# Substitution trials on a minibinder against a GatB/YqeY domain-containing protein

The target was the GatB/YqeY domain-containing protein from Pogseptimavirus, or possibly one domain of it.

Target sequence: MDFQNIRTTGSVYEAIQGAIEQARYTKDKEALSVFQYLVGEVSRQRTVNTSDSAVVPLVRKVQKRLVESVEQGATPEIQLTYLNSFIDAWLPKQATAKELEAMVNKAIEHLGDKANIGSVMKLLKQTNVPFDARFASTLIKEKLA

Starting binder sequence: MSKRELFRELDGIFGKLYSKLNDFEEVVKKSSGLSPSEKRRLIAAADRARRAVMRVQSAVMEL

The predicted pose of the binder on its target:
Amino acid sequence: MDFQNIRTTGSVYEAIQGAIEQARYTKDKEALSVFQYLVGEVSRQRTVNTSDSAVVPLVRKVQKRLVESVEQGATPEIQLTYLNSFIDAWLPKQATAKELEAMVNKAIEHLGDKANIGSVMKLLKQTNVPFDARFASTLIKEKLA
Amino acid sequence: MSKRELFRELDGIFGKLYSKLNDFEEVVKKSSGLSPSEKRRLIAAADRARRAVMRVQSAVMEL
Repeated sequence: MDFQNIRTTGSVYEAIQGAIEQARYTKDKEALSVFQYLVGEVSRQRTVNTSDSAVVPLVRKVQKRLVESVEQGATPEIQLTYLNSFIDAWLPKQATAKELEAMVNKAIEHLGDKANIGSVMKLLKQTNVPFDARFASTLIKEKLA
Repeated sequence: MSKRELFRELDGIFGKLYSKLNDFEEVVKKSSGLSPSEKRRLIAAADRARRAVMRVQSAVMEL
């Protein structure tokens, strides 16, 4: 299933809808189920919000859940493969753990004795490089302990 | 209702079914009252249910 050739443009939510249509056309039940699951997650929010700012975090949350499910043997690896391929094509790339650690180290070095959770996080956000904020907070706490 | 509109509505229903099965698994995983083996048994049961939902999905896909 090649999701990079989906004929939709614009939002990530529209791309999910295109992936569903393509999966139905190719009769790929594993692809169809993972993208239907994403639609289900979006649609069960109290206020349905299909903007990228709402949908992108949901997709990444589902990705984390799917990794755990595959590791436990509850979900076929192919579903995670499809989701990862979709993410690579449509979502902004995040800093890797190594890249984020380097960013945190540089921020701490720059701030010196003024480094704390808040000041380091502020500098990280000013880079405009997407990153996992919870993981960043954990790294900062460990380095400043 | 057109066939296209029907499929869109069913996509939402299937998505919610998958979401609820995953909610079930989250509750089980976070439970302090279940042993690891009891958790694995319940997650395996949820997996079988997910496969059954996919069989219903396959029937729709063949239309």

All structures and binding outcomes here were computed predictions, and none was measured.

## Trial 1: F7L/F14L

Predicted binding was impaired in the F7L/F14L variant relative to the starting design. On binder helix 1, Phe7 had rested against target Arg24 and Phe14 against target Gln36. Leucine is hydrophobic but lacks the flat face that can stack on an arginine, which may have mattered at position 7. The variant could not be placed reliably on the target, neither substitution was isolated, and both were dropped.

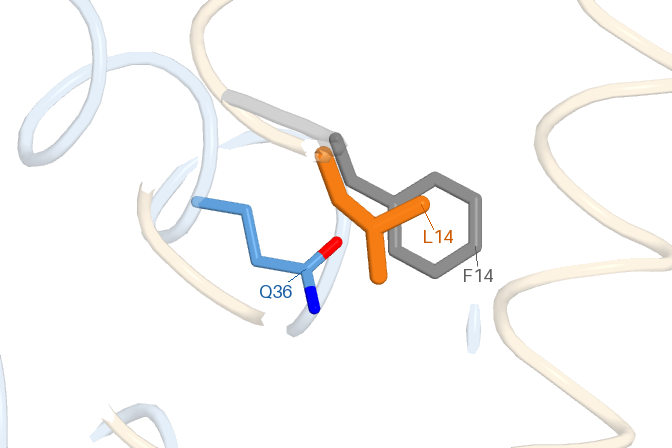
F14L near target Gln36, with the old side chain in gray, the new one in orange and the target in blue. The close-ups each come from a single predicted structure, whose polar contacts are dashed; a bond that most other predictions lack is treated as absent in the text.

## Trial 2: K16I/S19D/E25D

The modeling suggested that K16I/S19D/E25D greatly loosened binding versus the starting design. On binder helix 1, Ser19 had hydrogen-bonded to target Glu41 and leaned on target Arg44, while Lys16 and Glu25 only grazed the surface. An aspartate at 19 could plausibly repel Glu41, but no dependable complex emerged to confirm this.

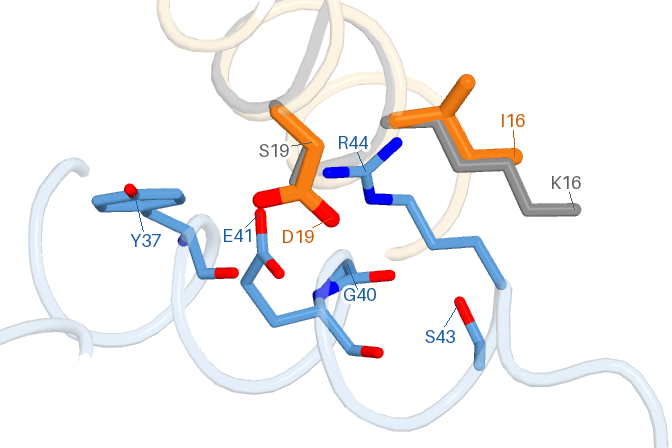
S19D and K16I overlaid on the earlier pose, near target Gly40, Glu41, Ser43 and Arg44.

## Trial 3: G15E

Carrying G15E, the binder was predicted to bind far worse than the starting design. Gly15, on helix 1, had lightly touched target Gln36, Tyr37 and Gly40. The variant's placement was uncertain, but a likely explanation was that the helices approached too closely here to admit a long, charged side chain.

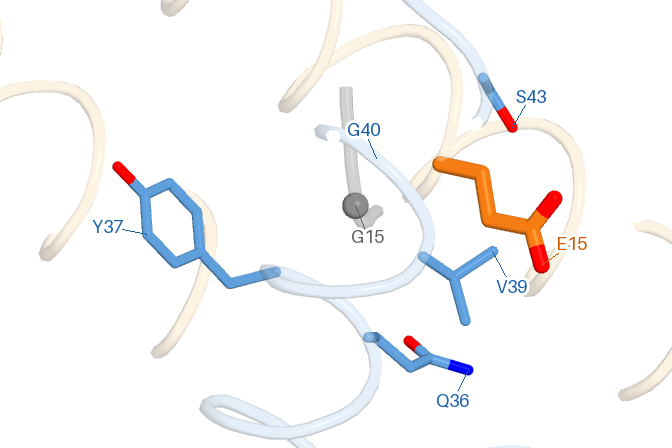
G15E beside target Gln36, Tyr37 and Gly40.

## Trial 4: D11P

The D11P substitution severely hurt predicted binding. Binder Asp11 had formed a salt bridge with target Arg24 and a hydrogen bond with target Gln36. Proline's side chain can make neither, and its backbone could also have distorted helix 1. With no trustworthy pose, these explanations could not be separated.

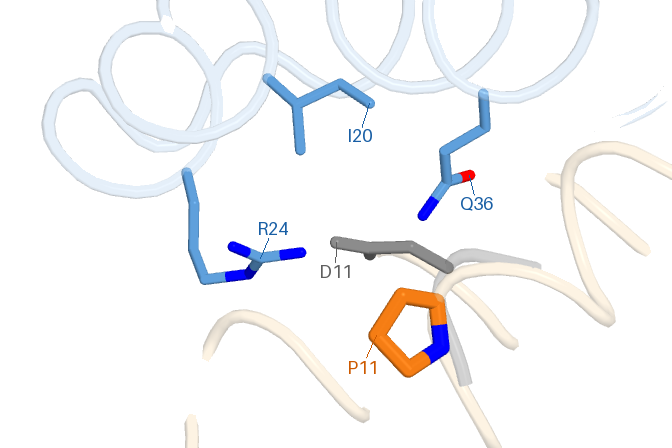
D11P overlaid on the earlier pose, with target Ile20, Arg24 and Gln36.

## Trial 5: S19T/I43L/E62R

For S19T/I43L/E62R, the computed result was a large loss of binding relative to the starting design. On binder helix 2, Ile43 and Glu62 had only brushed target Ala74 and Lys27, respectively. Threonine kept the hydroxyl of binder Ser19, but its added methyl group may have crowded target Glu41 and Arg44. The new contacts were unresolved, so no single substitution could be blamed.

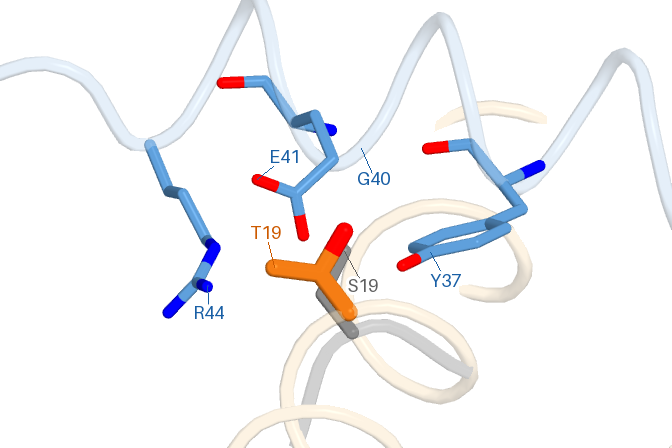
S19T overlaid on the earlier pose, near target Tyr37, Glu41 and Arg44.

## Trial 6: F7Y/N22H/Q57K

According to the prediction, F7Y/N22H/Q57K bound far worse than the starting design, which remained the best design so far. Binder Phe7 had contacted target Arg24, and binder Asn22 had hydrogen-bonded to target Tyr37. On helix 2, Gln57 had touched target Leu32 and hydrogen-bonded to the target's Gln36 and Lys29 backbone. Lysine cannot both donate and accept hydrogen bonds as glutamine does, which may have contributed, although the variant gave no reliable complex to inspect.

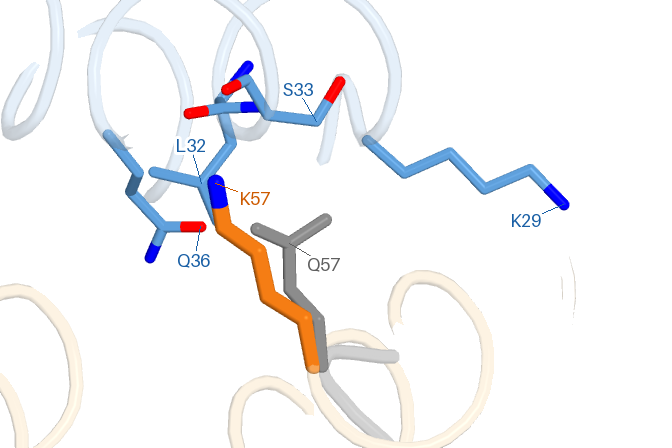
Q57K overlaid on the earlier pose, with target Lys29, Leu32, Ser33 and Gln36.

## Trial 7: S58E

Predicted binding was improved in the S58E variant. Ser58, on binder helix 2, had scarcely reached target Lys29, whereas the longer, negatively charged glutamate lay against that lysine and formed a salt bridge. This pairing probably explained the gain, and the variant became the best design so far.

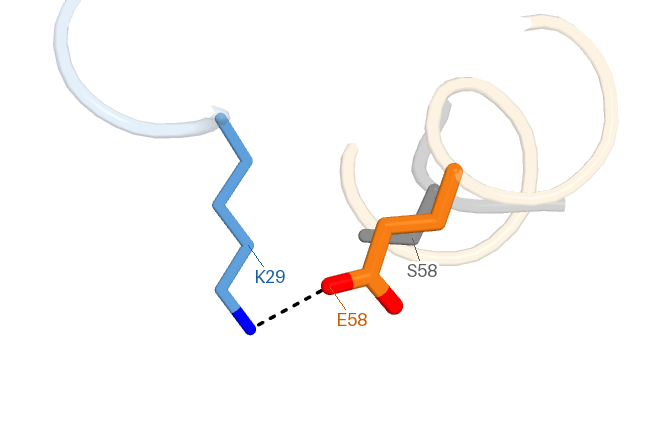
S58E beside target Lys29.

## Trial 8: D11P/S19Q/R50H

The modeling suggested that D11P/S19Q/R50H sharply weakened binding versus the S58E design. Binder Asp11 had engaged target Ile20, Arg24 and Gln36, and binder Ser19 had engaged target Tyr37, Glu41 and Arg44. Arg50, on helix 2, had only skimmed target Ala74. No convincing pose emerged. Proline at 11 had already been damaging alone, so little could be inferred about the other substitutions.

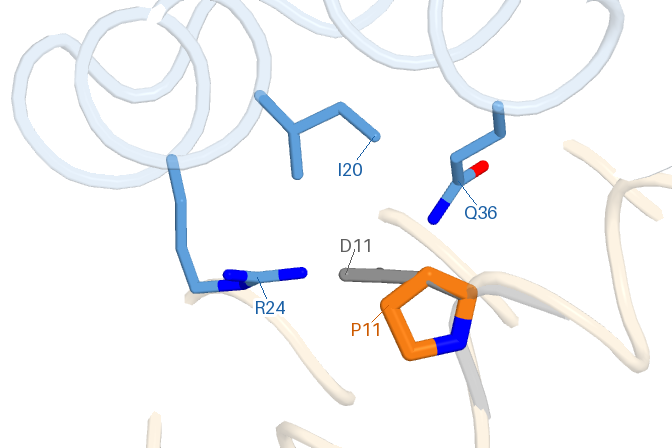
D11P superimposed on the earlier pose, near target Ile20, Arg24 and Gln36.

## Trial 9: R8L/F14Y/E25K

Carrying R8L/F14Y/E25K, the binder was expected to bind far worse than the best design so far. On helix 1, leucine removed the charge that had paired Arg8 with target Glu21, and tyrosine added a hydroxyl to the ring beside target Gln36. Binder Glu25 had held no consistent contact. The lost salt bridge or the enlarged side chain could have been responsible, but the variant's position was too uncertain to tell.

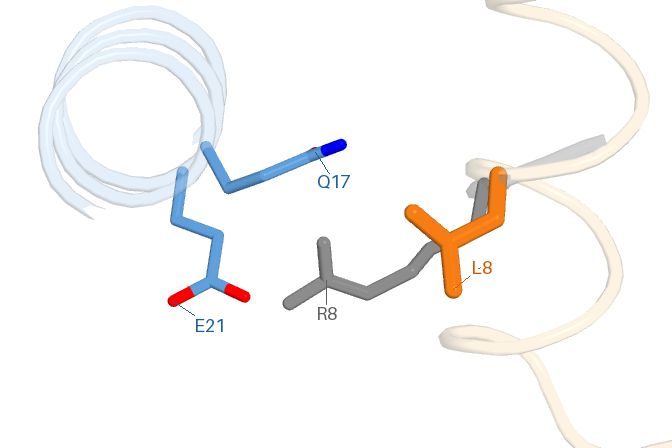
R8L overlaid on the earlier pose, with target Gln17 and Glu21.

## Trial 10: F14L/K16H

The F14L/K16H substitutions greatly hurt predicted binding. Binder Leu14 still met target Gln36. Binder His16 kept lysine's contact with target Ser43, added a hydrogen bond to it and reached target Gly40. Elsewhere, binder Asp23 came near the like-charged target Glu41, and binder Met54 lost contact with target Glu30. These modest shifts did not readily explain so large a loss.

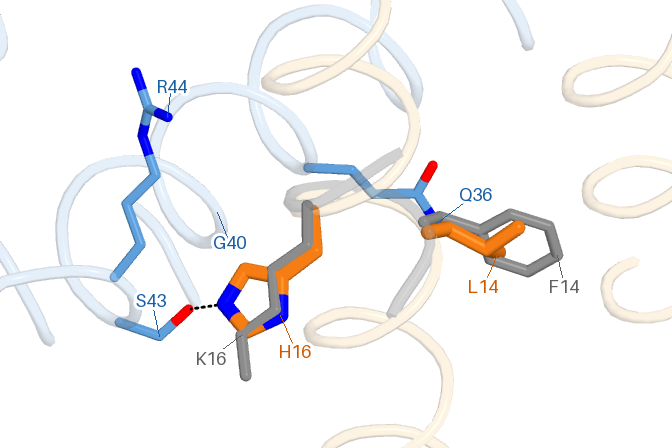
K16H and F14L with target Gln36, Gly40, Ser43 and Arg44.

## Trial 11: R4E/F14Y/E62Q

For R4E/F14Y/E62Q, the computed result was a large loss of binding relative to the best design so far. Arg4, on binder helix 1, had formed a salt bridge with target Glu21, so glutamate there may have introduced repulsion. The binder shifted, and none of the substituted residues held a steady contact. Binder Phe7, Asp11 and Tyr18 lost interactions with target Arg24, Gln36 and Ser33, respectively. New contacts with target Glu41 and Arg65 apparently did not compensate.

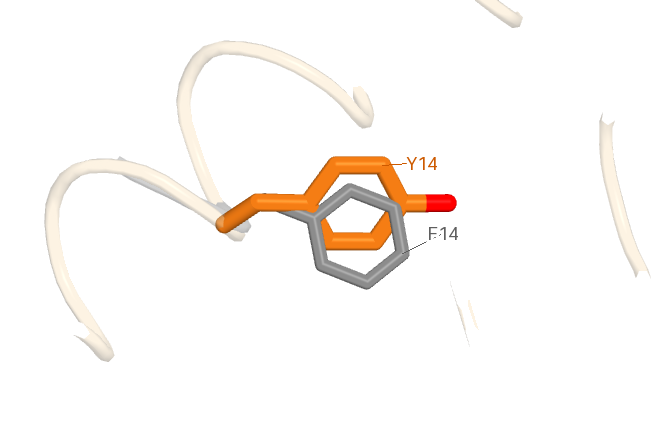
F14Y, with the old binder laid onto the new pose.

## Trial 12: F14L/D23K/E25S

According to the prediction, F14L/D23K/E25S bound far worse than the S58E design, which was retained. Asp23, on binder helix 1, had formed a salt bridge with target Arg44, and lysine would be expected to repel that arginine. The Phe14 contact with target Gln36 could also have suffered, while Glu25 had no stable partner to lose. Without a reliable complex, the cause stayed open.

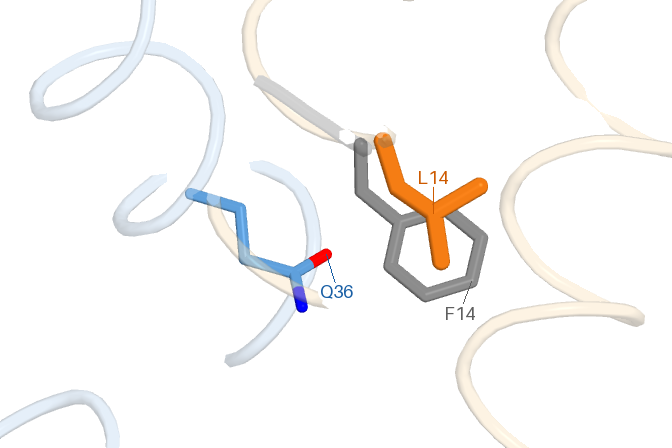
F14L overlaid on the earlier pose, beside target Gln36.

## Trial 13: M54Q/M61F

Predicted binding was improved in the M54Q/M61F variant. On binder helix 2, Met54 had lain against target Lys29 and Glu30. Glutamine kept the Lys29 contact and hydrogen-bonded to target Glu30 and Ser33, suggesting that an amide suited this polar patch. Binder Phe61 covered target Lys27, Lys29 and Leu32, where methionine had touched Lys27 and Leu32 and made a backbone hydrogen bond. Binder Tyr18 also gained a hydrogen bond to target Ser33. Both substitutions were carried forward, with the credit unresolved.

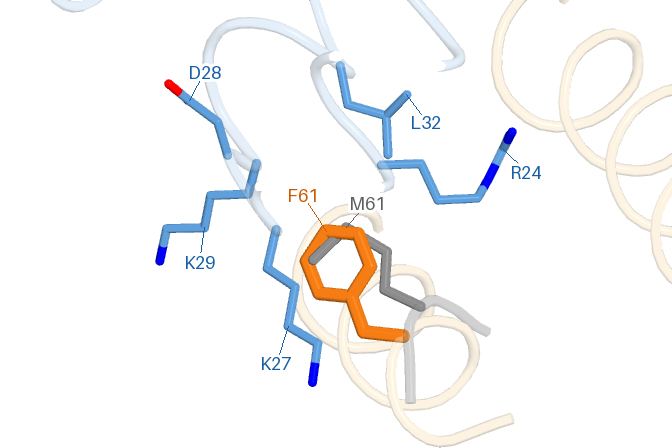
M61F among target Arg24, Lys27, Lys29 and Leu32.

## Trial 14: K16Q/R50K

The modeled complex suggested that K16Q/R50K tightened binding versus the best design so far. Binder position 16 still only grazed target Gly40 and Ser43, and position 50 exchanged a faint contact with target Ala74 for one with Thr75. Binder Arg51 lost its salt bridge with target Glu30 and its contact with target Pro76. The contacts did not explain the gain, but both substitutions were kept.

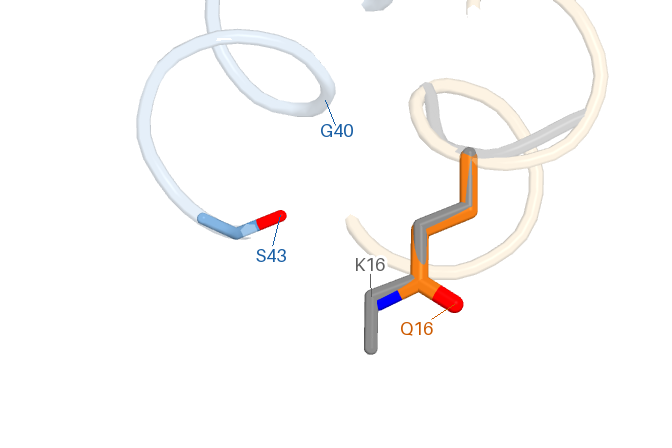
K16Q beside target Gly40 and Ser43.

## Trial 15: G12V/Y18F/N22A

Carrying G12V/Y18F/N22A, the binder was predicted to bind better than the best design so far. On helix 1, Val12 extended glycine's light contact with target Val39 to Gly40 and Ser43. Binder Phe18 gave up tyrosine's hydrogen bond to target Ser33 and its contact with Gln36, but stayed against Ser33 and Tyr37. Binder Ala22, like asparagine, touched target Tyr37.

Elsewhere, binder Gln16 and Glu25 gained hydrogen bonds to target Ser43 and Ser69, respectively. A less polar face with better helix-forming residues may have seated more favorably. The substitutions were carried forward together.

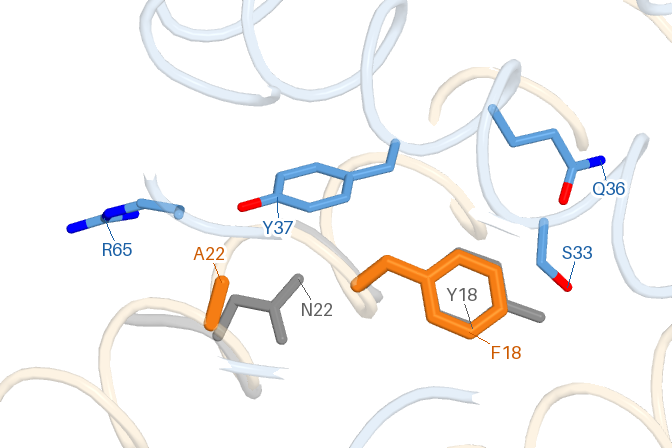
Y18F and N22A with target Ser33, Gln36, Tyr37 and Arg65.

## Trial 16: F14V

The F14V substitution was about neutral for predicted binding. Valine kept the contact with target Gln36, while nearby contacts rearranged, with binder Gln16 replacing Ser19 against target Arg44. An aromatic ring at 14 therefore appeared unnecessary in this design, a caution against blaming this position for the earlier combined losses. The substitution was not kept.

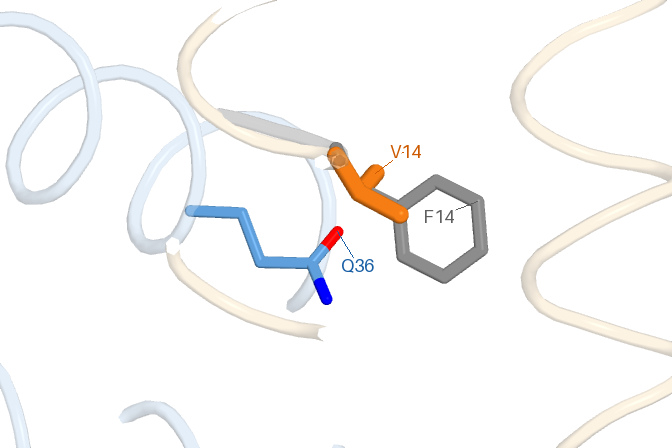
F14V beside target Gln36.

## The resulting design

The overall best design came from trial 15 and carried G12V/K16Q/Y18F/N22A/R50K/M54Q/S58E/M61F. It was predicted to bind far better than the starting design, with a confidently modeled interface.

Final binder sequence: MSKRELFRELDVIFGQLFSKLADFEEVVKKSSGLSPSEKRRLIAAADRAKRAVQRVQEAVFEL

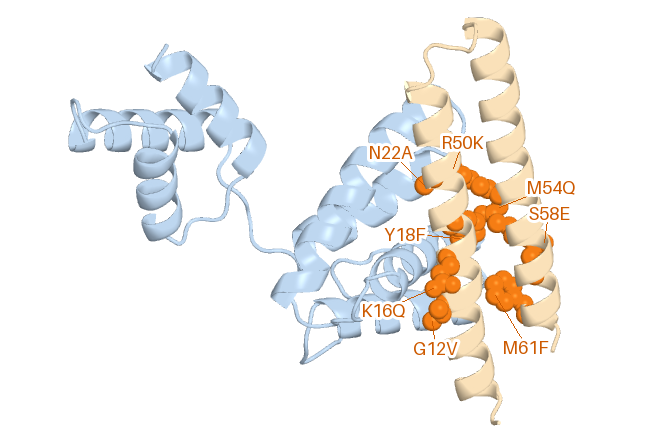
The whole final complex, with the target in pale blue, the binder in pale orange and side chains that differ from the start as orange spheres.

## What this target wants from a binder

On binder helix 1, the predictions favored complementary charges: Arg8 facing target Glu21, Asp11 facing target Arg24, and Asp23 facing target Arg44 and Arg65. Among these sat nonpolar contacts, with Phe7 on target Arg24, phenylalanine or valine at 14 on target Gln36, and Phe18 and Ala22 on target Tyr37. The favored designs kept glycine at 15 and a small hydroxyl side chain, Ser19, beside target Glu41.

On helix 2, they favored an acid at 58 for target Lys29, the only gain traced to a single substitution. Amides at 54 and 57 matched target Glu30, Ser33 and Gln36, and a large hydrophobic side chain at 61 covered target Leu32.

The clearest things to avoid were proline at 11 and glutamate at 15. Less certainly, since they were tried only in combinations, the predictions disfavored removing or reversing the charges at binder positions 4, 8 and 23, replacing Phe7, Ser19 or Gln57, and placing leucine or tyrosine at 14.